Nanobody variants against a Hyphomicrobiales RNA-binding protein

The target was an RNA-binding protein from Hyphomicrobiales, or possibly one domain of it. Its site was a patch of strands and adjoining loops, and the binder was a 116-residue nanobody.

Target sequence: MGNERQRIDKWLWHARIVRTRSDAARLVEAGHTRVNGQRVTAPGHALRLGDVVTVALDRSVRVIEVAGFCERRGSPRDAVVTYRSLEPGA

Starting nanobody: QLQLVESGGGLVQAGGSLRLSCTASGSTRTMGWFRQGPGKEREFVAVISGTSGSTHYVDSVKGRFTISRDNAKNTLYLQMNSLKSEDTAVYYCAAFGPYEPEEGYWGKGTRVTVSS

Structure prediction before any mutation:
């Protein structure tokens, strides 16, 4: 994978957690993401490998570990190797 | 299917300590602890990376809680010192999945009650 860090908005888009980069930035700015339990509102916040990201989406909450970074938004197969997930809680 | 069994919860006075354990039925990678307090949503507490062994903690527990693991025993630990009433919660062990489609697993939880 490329760099050892990547902006949270870019990563959410590359990992296909969020459909567009603009939506990823808005989601972060609206306070719907946490990194290692701390709310993050800056779309440029740099993620590192091993960070745990919690994302509140319209109909679900995702709890995911950052496992990799891609240089560009690739295929769905490329996206799924960039994170490890937990099932949403009950 | 991987099973996670937590133990070590109980009633403790504020300022006290507890050590939680979580035994996995098989080999795991990244594992963590989450908790759910009365009337609250489940929140991240700590994680230990399966790749690097690095750890992360939510700010409210830094300096008081220590996550560790014993890979030979497939066991994750959370040492909780200087406990406060706001630490009262059900604590859940979690093991993150390796990759899609294999999602991770949650334990059933162990209750920690901190009395003043």
């Amino acid at each position: 994978m490329g760099n050892e860090r990547q902006r949270i908005d870019k990563w959410l888009w590359h990992a296909r957690i969020v459909r567009t980069r603009s939506d990823a930035a808005r989601l972060v700015e609206a306070g719907h993401t946490r990194v290692n339990g701390q709310r993050v509102t800056a779309p440029g916040h740099a993620l590192r490998l091993g960070d745990v990201v919690t994302v509140a989406l319209d109909r679900s909450v995702r709890v995911i570990e950052v496992a990799g970074f891609c240089e560009r938004r690739g295929s769905p197969r490329d996206a799924v190797v960039t994170y490890r997930s937990l099932e949403p809680g009950a | 299917q991987l099973q996670l069994v937590e133990s070590g919860g109980g009633l403790v006075q504020a300022g006290g300590s507890l050590r939680l354990s979580c035994t996995a039925s098989g080999s795991t990678r990244t594992m963590g602890w989450f908790r759910q307090g009365p009337g609250k949503e489940r929140e991240f507490v700590a994680v230990i990376s399966g790749t690097s062994g690095s750890t992360h903690y939510v700010d409210s527990v830094k300096g008081r809680f220590t996550i560790s693991r014993d890979n030979a025993k497939n066991t994750l630990y959370l040492q909780m010192n200087s406990l406060k009433s706001e630490d009262t919660a059900v604590y859940y062990c979690a093991a993150f999945g390796p990759y899609e489609p294999e999602e991770g697993y949650w334990g059933k939880g162990t209750r920690v009650t901190v009395s003043s």

Residues were numbered sequentially along each chain, not by an antibody scheme. At the site, the target's hydrophobic V52, V63, I64 and L86 lay among polar N36, Q38 and S85 and charged E65, R84 and E87. Every structure and binding outcome here was computed, and nothing was measured. Each variant was built on the best design so far, called the baseline.

Variant 1. Y99→V shortened an aromatic residue in the binder's CDR3 loop that rested against target V81. Relative to the baseline, the mutation sharply lowered predicted affinity. No reliable bound arrangement emerged, suggesting that valine could not replace the ring in supporting the loop or its contact.

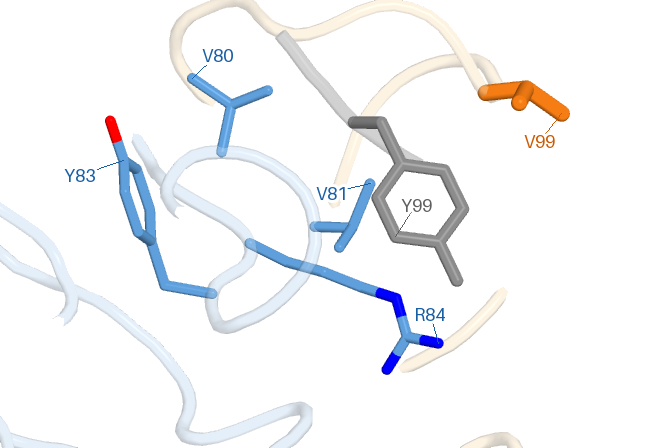
Y99→V near target V80, V81, Y83 and R84, with the old side chain gray, the new one orange and target residues blue. In every panel, a dashed line is a polar contact in that particular model; the discussion ignores those that don't recur across predictions.

Variant 2. S49→T added a methyl group to a CDR2 serine that grazed target E65. The predicted effect on binding, judged against the baseline, was a large reduction. The binder could no longer be placed with confidence. Branching may have crowded this position, but so faint a contact did not explain the loss.

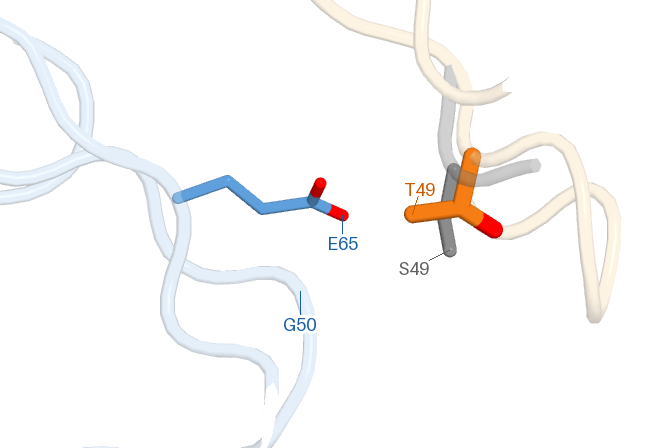
S49→T beside target G50 and E65.

Variant 3. H56→N + G97→R changed a histidine lying against target N36 and a CDR3 glycine whose backbone hydrogen-bonded to that of target S85. The pair yielded a binder expected to grip far less firmly than the baseline. Its placement was uncertain. Arginine may have disturbed the backbone pairing, although neither mutation was tested alone.

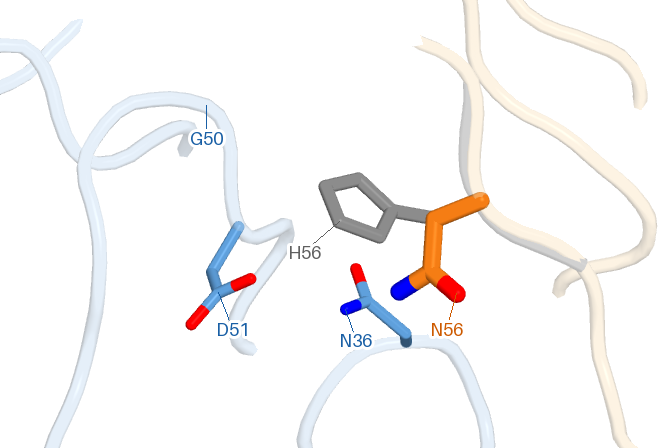
H56→N with target N36, G50 and D51.

Variant 4. G97→D + Y105→R replaced the same glycine and a tyrosine that brushed target L86. In terms of modelled binding, this was a long step backward from the baseline, leaving no dependable complex. Both charges had now fared badly at binder position 97, hinting at a need for glycine's size or flexibility, though each came with another mutation.

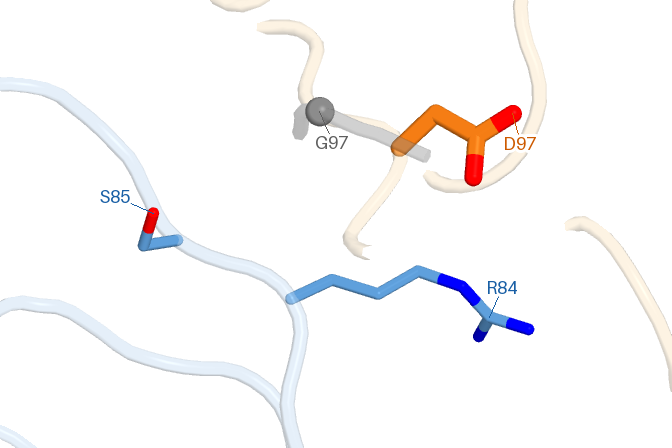
G97→D next to target R84 and S85.

Variant 5. A95→N + Y99→D put polar groups in place of an alanine lightly touching target L86 and the tyrosine against target V81. Together they lowered computed affinity far below the baseline. No trustworthy contacts could be assigned. Losing the ring again was a plausible cause, as was crowding at the base of CDR3.

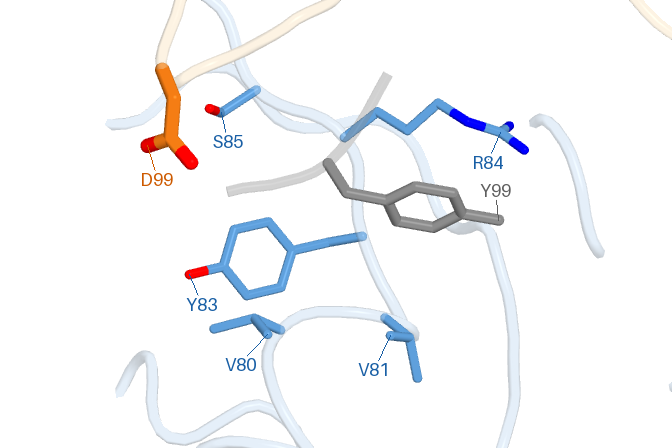
Y99→D among target V80, V81, Y83, R84 and S85.

Variant 6. F96→R + P98→Y altered two CDR3 residues. The phenylalanine contacted target V52, V63, I64, E65, R84, S85 and L86, while the proline skimmed R84. The effect on predicted binding was a severe reduction from the baseline, with no convincing docked arrangement. A charge probably suited this largely hydrophobic patch poorly, and removing proline may also have loosened the loop.

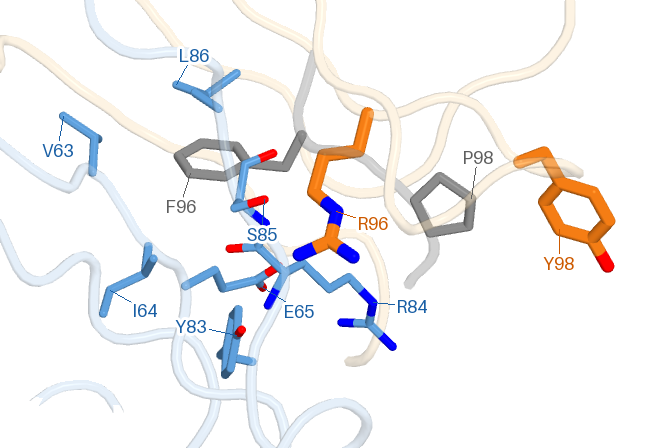
F96→R + P98→Y facing target V63 to E65 and Y83 to L86.

Variant 7. R29→Q + E102→R replaced a CDR1 arginine close to the similarly charged target R84 and a CDR3 glutamate with no lasting target contact. The resulting binder was predicted to grip more firmly than the baseline, and both mutations were carried forward. Binder Q29 lay against target R84 and hydrogen-bonded to it, binder R102 just reached target S85, and binder S49 gained a hydrogen bond to target E65. Trading repulsion for a hydrogen bond was a likely benefit, but the two mutations' shares could not be separated.

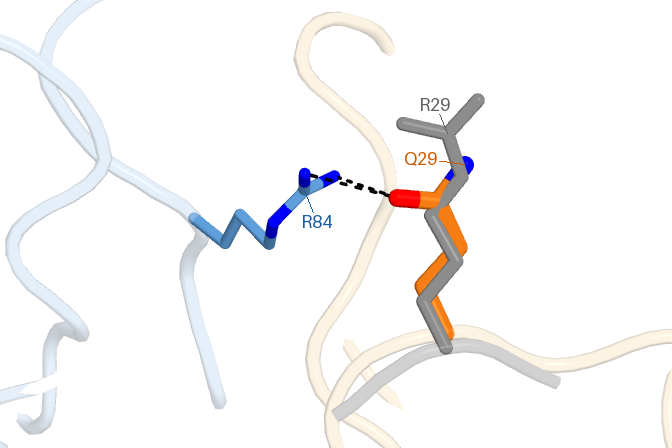
R29→Q alongside target R84.

Variant 8. G104→E gave an acidic side chain to a CDR3 glycine that shared a backbone hydrogen bond with target S85. For predicted binding, this was a major step back from the new baseline. The complex became too uncertain to interpret. Glutamate may have been too bulky here, or been repelled by target E87.

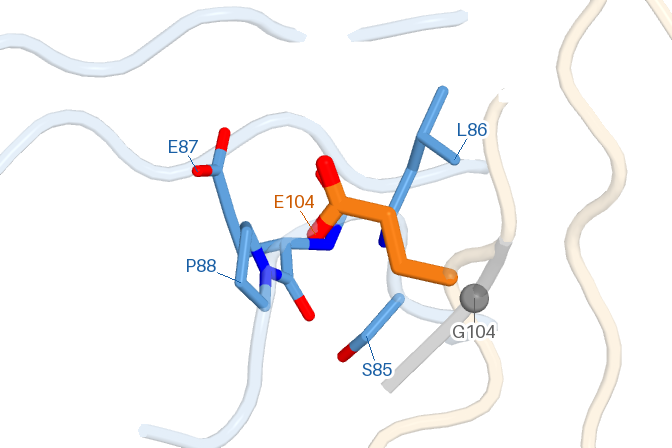
G104→E near target S85, L86, E87 and P88.

Variant 9. A94→T + R102→T enlarged an alanine set against target L86 and removed the arginine grazing target S85. The pair greatly lowered expected affinity relative to the baseline, and no reliable pose remained. Threonine might have crowded L86, but loss of the arginine could equally have mattered.

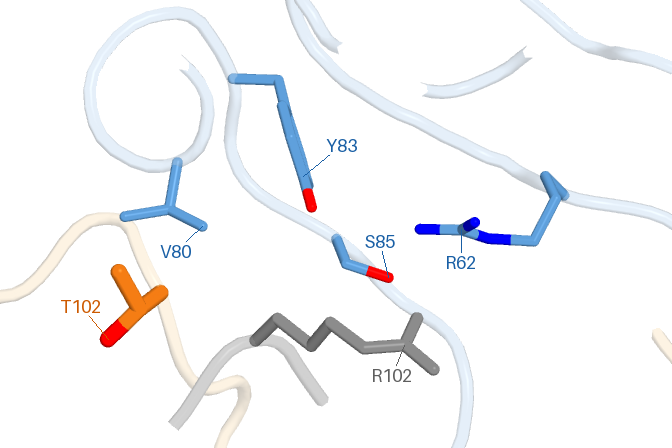
R102→T with target R62, V80, Y83 and S85.

Variant 10. T30→D + E100→Y changed a CDR1 threonine that touched and hydrogen-bonded to target E65, and a CDR3 glutamate resting on target V80. Judged against the baseline, the computed effect on binding was a steep reduction. The new contacts were unresolved. Aspartate would have put a negative charge beside E65, a likely penalty, although the tyrosine's part was unknown.

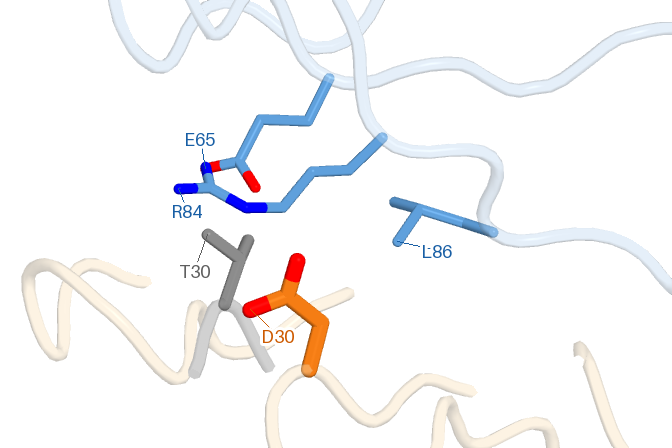
T30→D beside target E65, R84 and L86.

Variant 11. H56→I placed a branched hydrophobic residue at the edge of CDR2, where histidine leaned on target N36. In terms of predicted binding, it was an improvement over the baseline, and it was kept. I56 still lay against N36, and binder R102 gained a salt bridge to target E87. Meanwhile, binder S49 lost its hydrogen bond to target E65, and binder D59 and Y99 lost their packing against target Q38 and V81, respectively. Isoleucine may have subtly reseated the binder, since its own contact did not explain the gain.

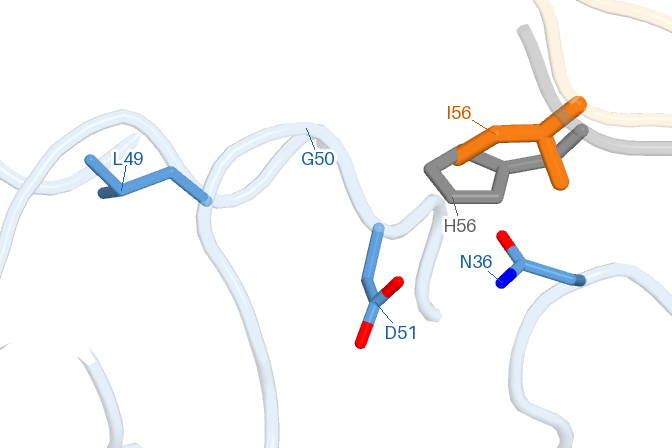
H56→I near target N36, L49, G50 and D51.

Variant 12. E103→I replaced a CDR3 glutamate that, in the current baseline, hydrogen-bonded to target S85. The mutation drastically lowered modelled affinity, leaving the binder without a well-defined position. Isoleucine's side chain could not form hydrogen bonds, and its hydrophobic bulk probably fitted this polar spot poorly.

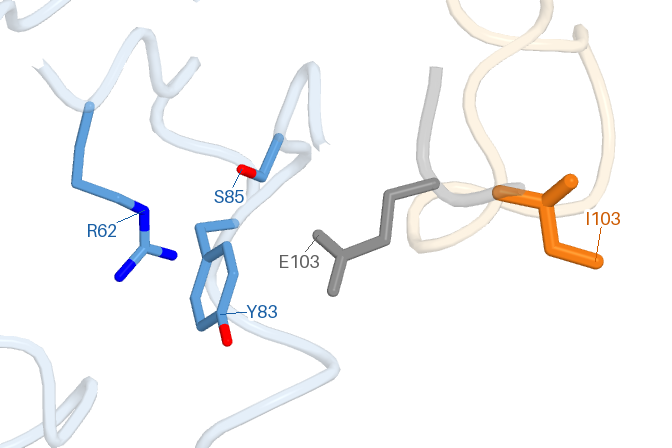
E103→I facing target R62, Y83 and S85.

Variant 13. A94→V + G104→K enlarged the alanine against target L86 and the glycine that by now only brushed target S85, L86 and E87. This yielded a binder predicted to hold less firmly than the baseline. It adopted a different pose, in which K104 hydrogen-bonded to the backbone of target S85 and E87, while V94 had no consistent target contact. Added bulk at either position may have displaced the binder, at a cost the new bonds did not repay.

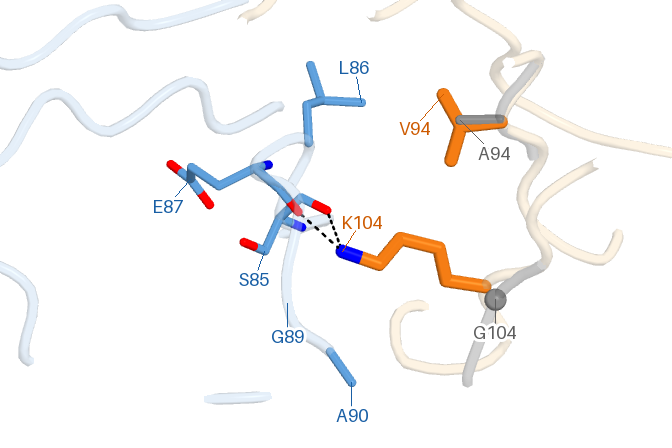
A94→V + G104→K with target S85, L86, E87, G89 and A90.

Variant 14. E103→G removed the side chain of the glutamate hydrogen-bonded to target S85. The expected effect on binding, against the baseline, was a reduction. G103 made only glancing contact with target S85 and E87. Both replacements at this position pointed to a useful polar interaction, with glycine perhaps costing less than isoleucine because it added no ill-fitting bulk.

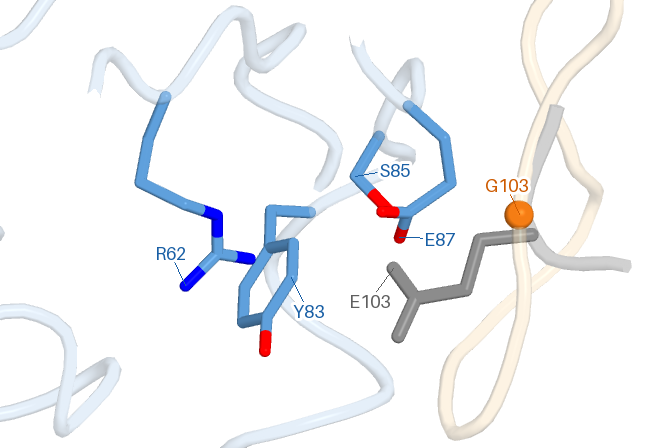
E103→G among target R62, Y83, S85 and E87.

Variant 15. G104→E recurred, now in the I56 background, where the glycine only skimmed target S85, L86 and E87. In predicted binding it was a large step backward from the baseline, and no credible complex formed. Glycine thus seemed to matter even without a steady backbone hydrogen bond, perhaps because of limited room or the loop shape it allowed.

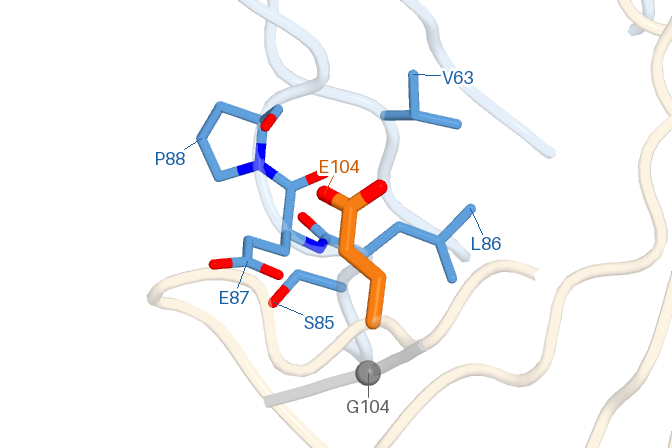
G104→E beside target V63 and S85 to P88.

Variant 16. I56→L exchanged the isoleucine against target N36 for its isomer. The mutation lowered computed affinity far below the baseline, and the binder could not be positioned reliably. Hydrophobicity alone therefore seemed insufficient here. Side-chain shape may have mattered, but the contacts did not explain why histidine was tolerated and leucine was not.

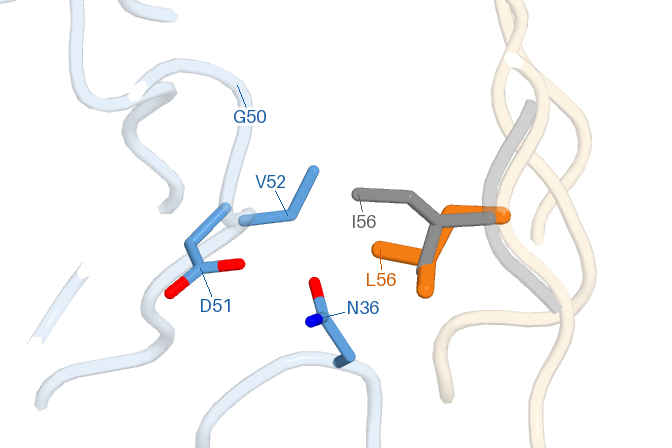
I56→L next to target N36, G50, D51 and V52.

The best design was variant 11, carrying R29→Q + H56→I + E102→R. It was predicted to bind better than the starting nanobody, and its interface was modelled with confidence.

Final sequence: QLQLVESGGGLVQAGGSLRLSCTASGSTQTMGWFRQGPGKEREFVAVISGTSGSTIYVDSVKGRFTISRDNAKNTLYLQMNSLKSEDTAVYYCAAFGPYEPREGYWGKGTRVTVSS

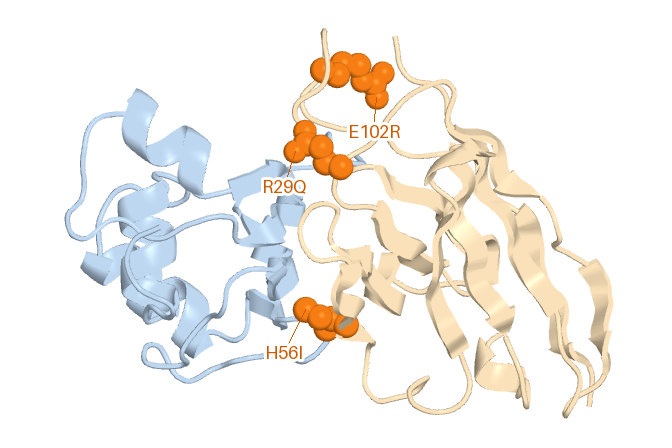
The whole final complex, with the target pale blue, the binder pale orange and the side chains that differ from the start as orange spheres.

Overall, the predictions favored a binder that covered the target's V52, V63 and L86 with hydrophobic side chains. Binder F96 sat at the center, supported by F34, F44, V47, a small A94 and W106, which also hydrogen-bonded to the backbone of target E87. Of these, only F96 and A94 were mutated, and never alone. At binder position 56, against target N36, isoleucine was the best residue tried.

Around that core, the predictions favored matched polar partners: neutral Q29 for target R84, T30 for target E65, positive R102 for target E87, and both E103 and the G97 backbone for target S85. They also favored keeping binder S49, Y99 and G104, where single mutations were costly despite modest contacts. They argued against leucine at binder position 56, loss of the polar side chain at 103 and bulk at 104. Less certainly, because the mutations came in pairs, they disfavored larger residues at 94 and 97, a charge at 96, and like charges facing target E65 or R84.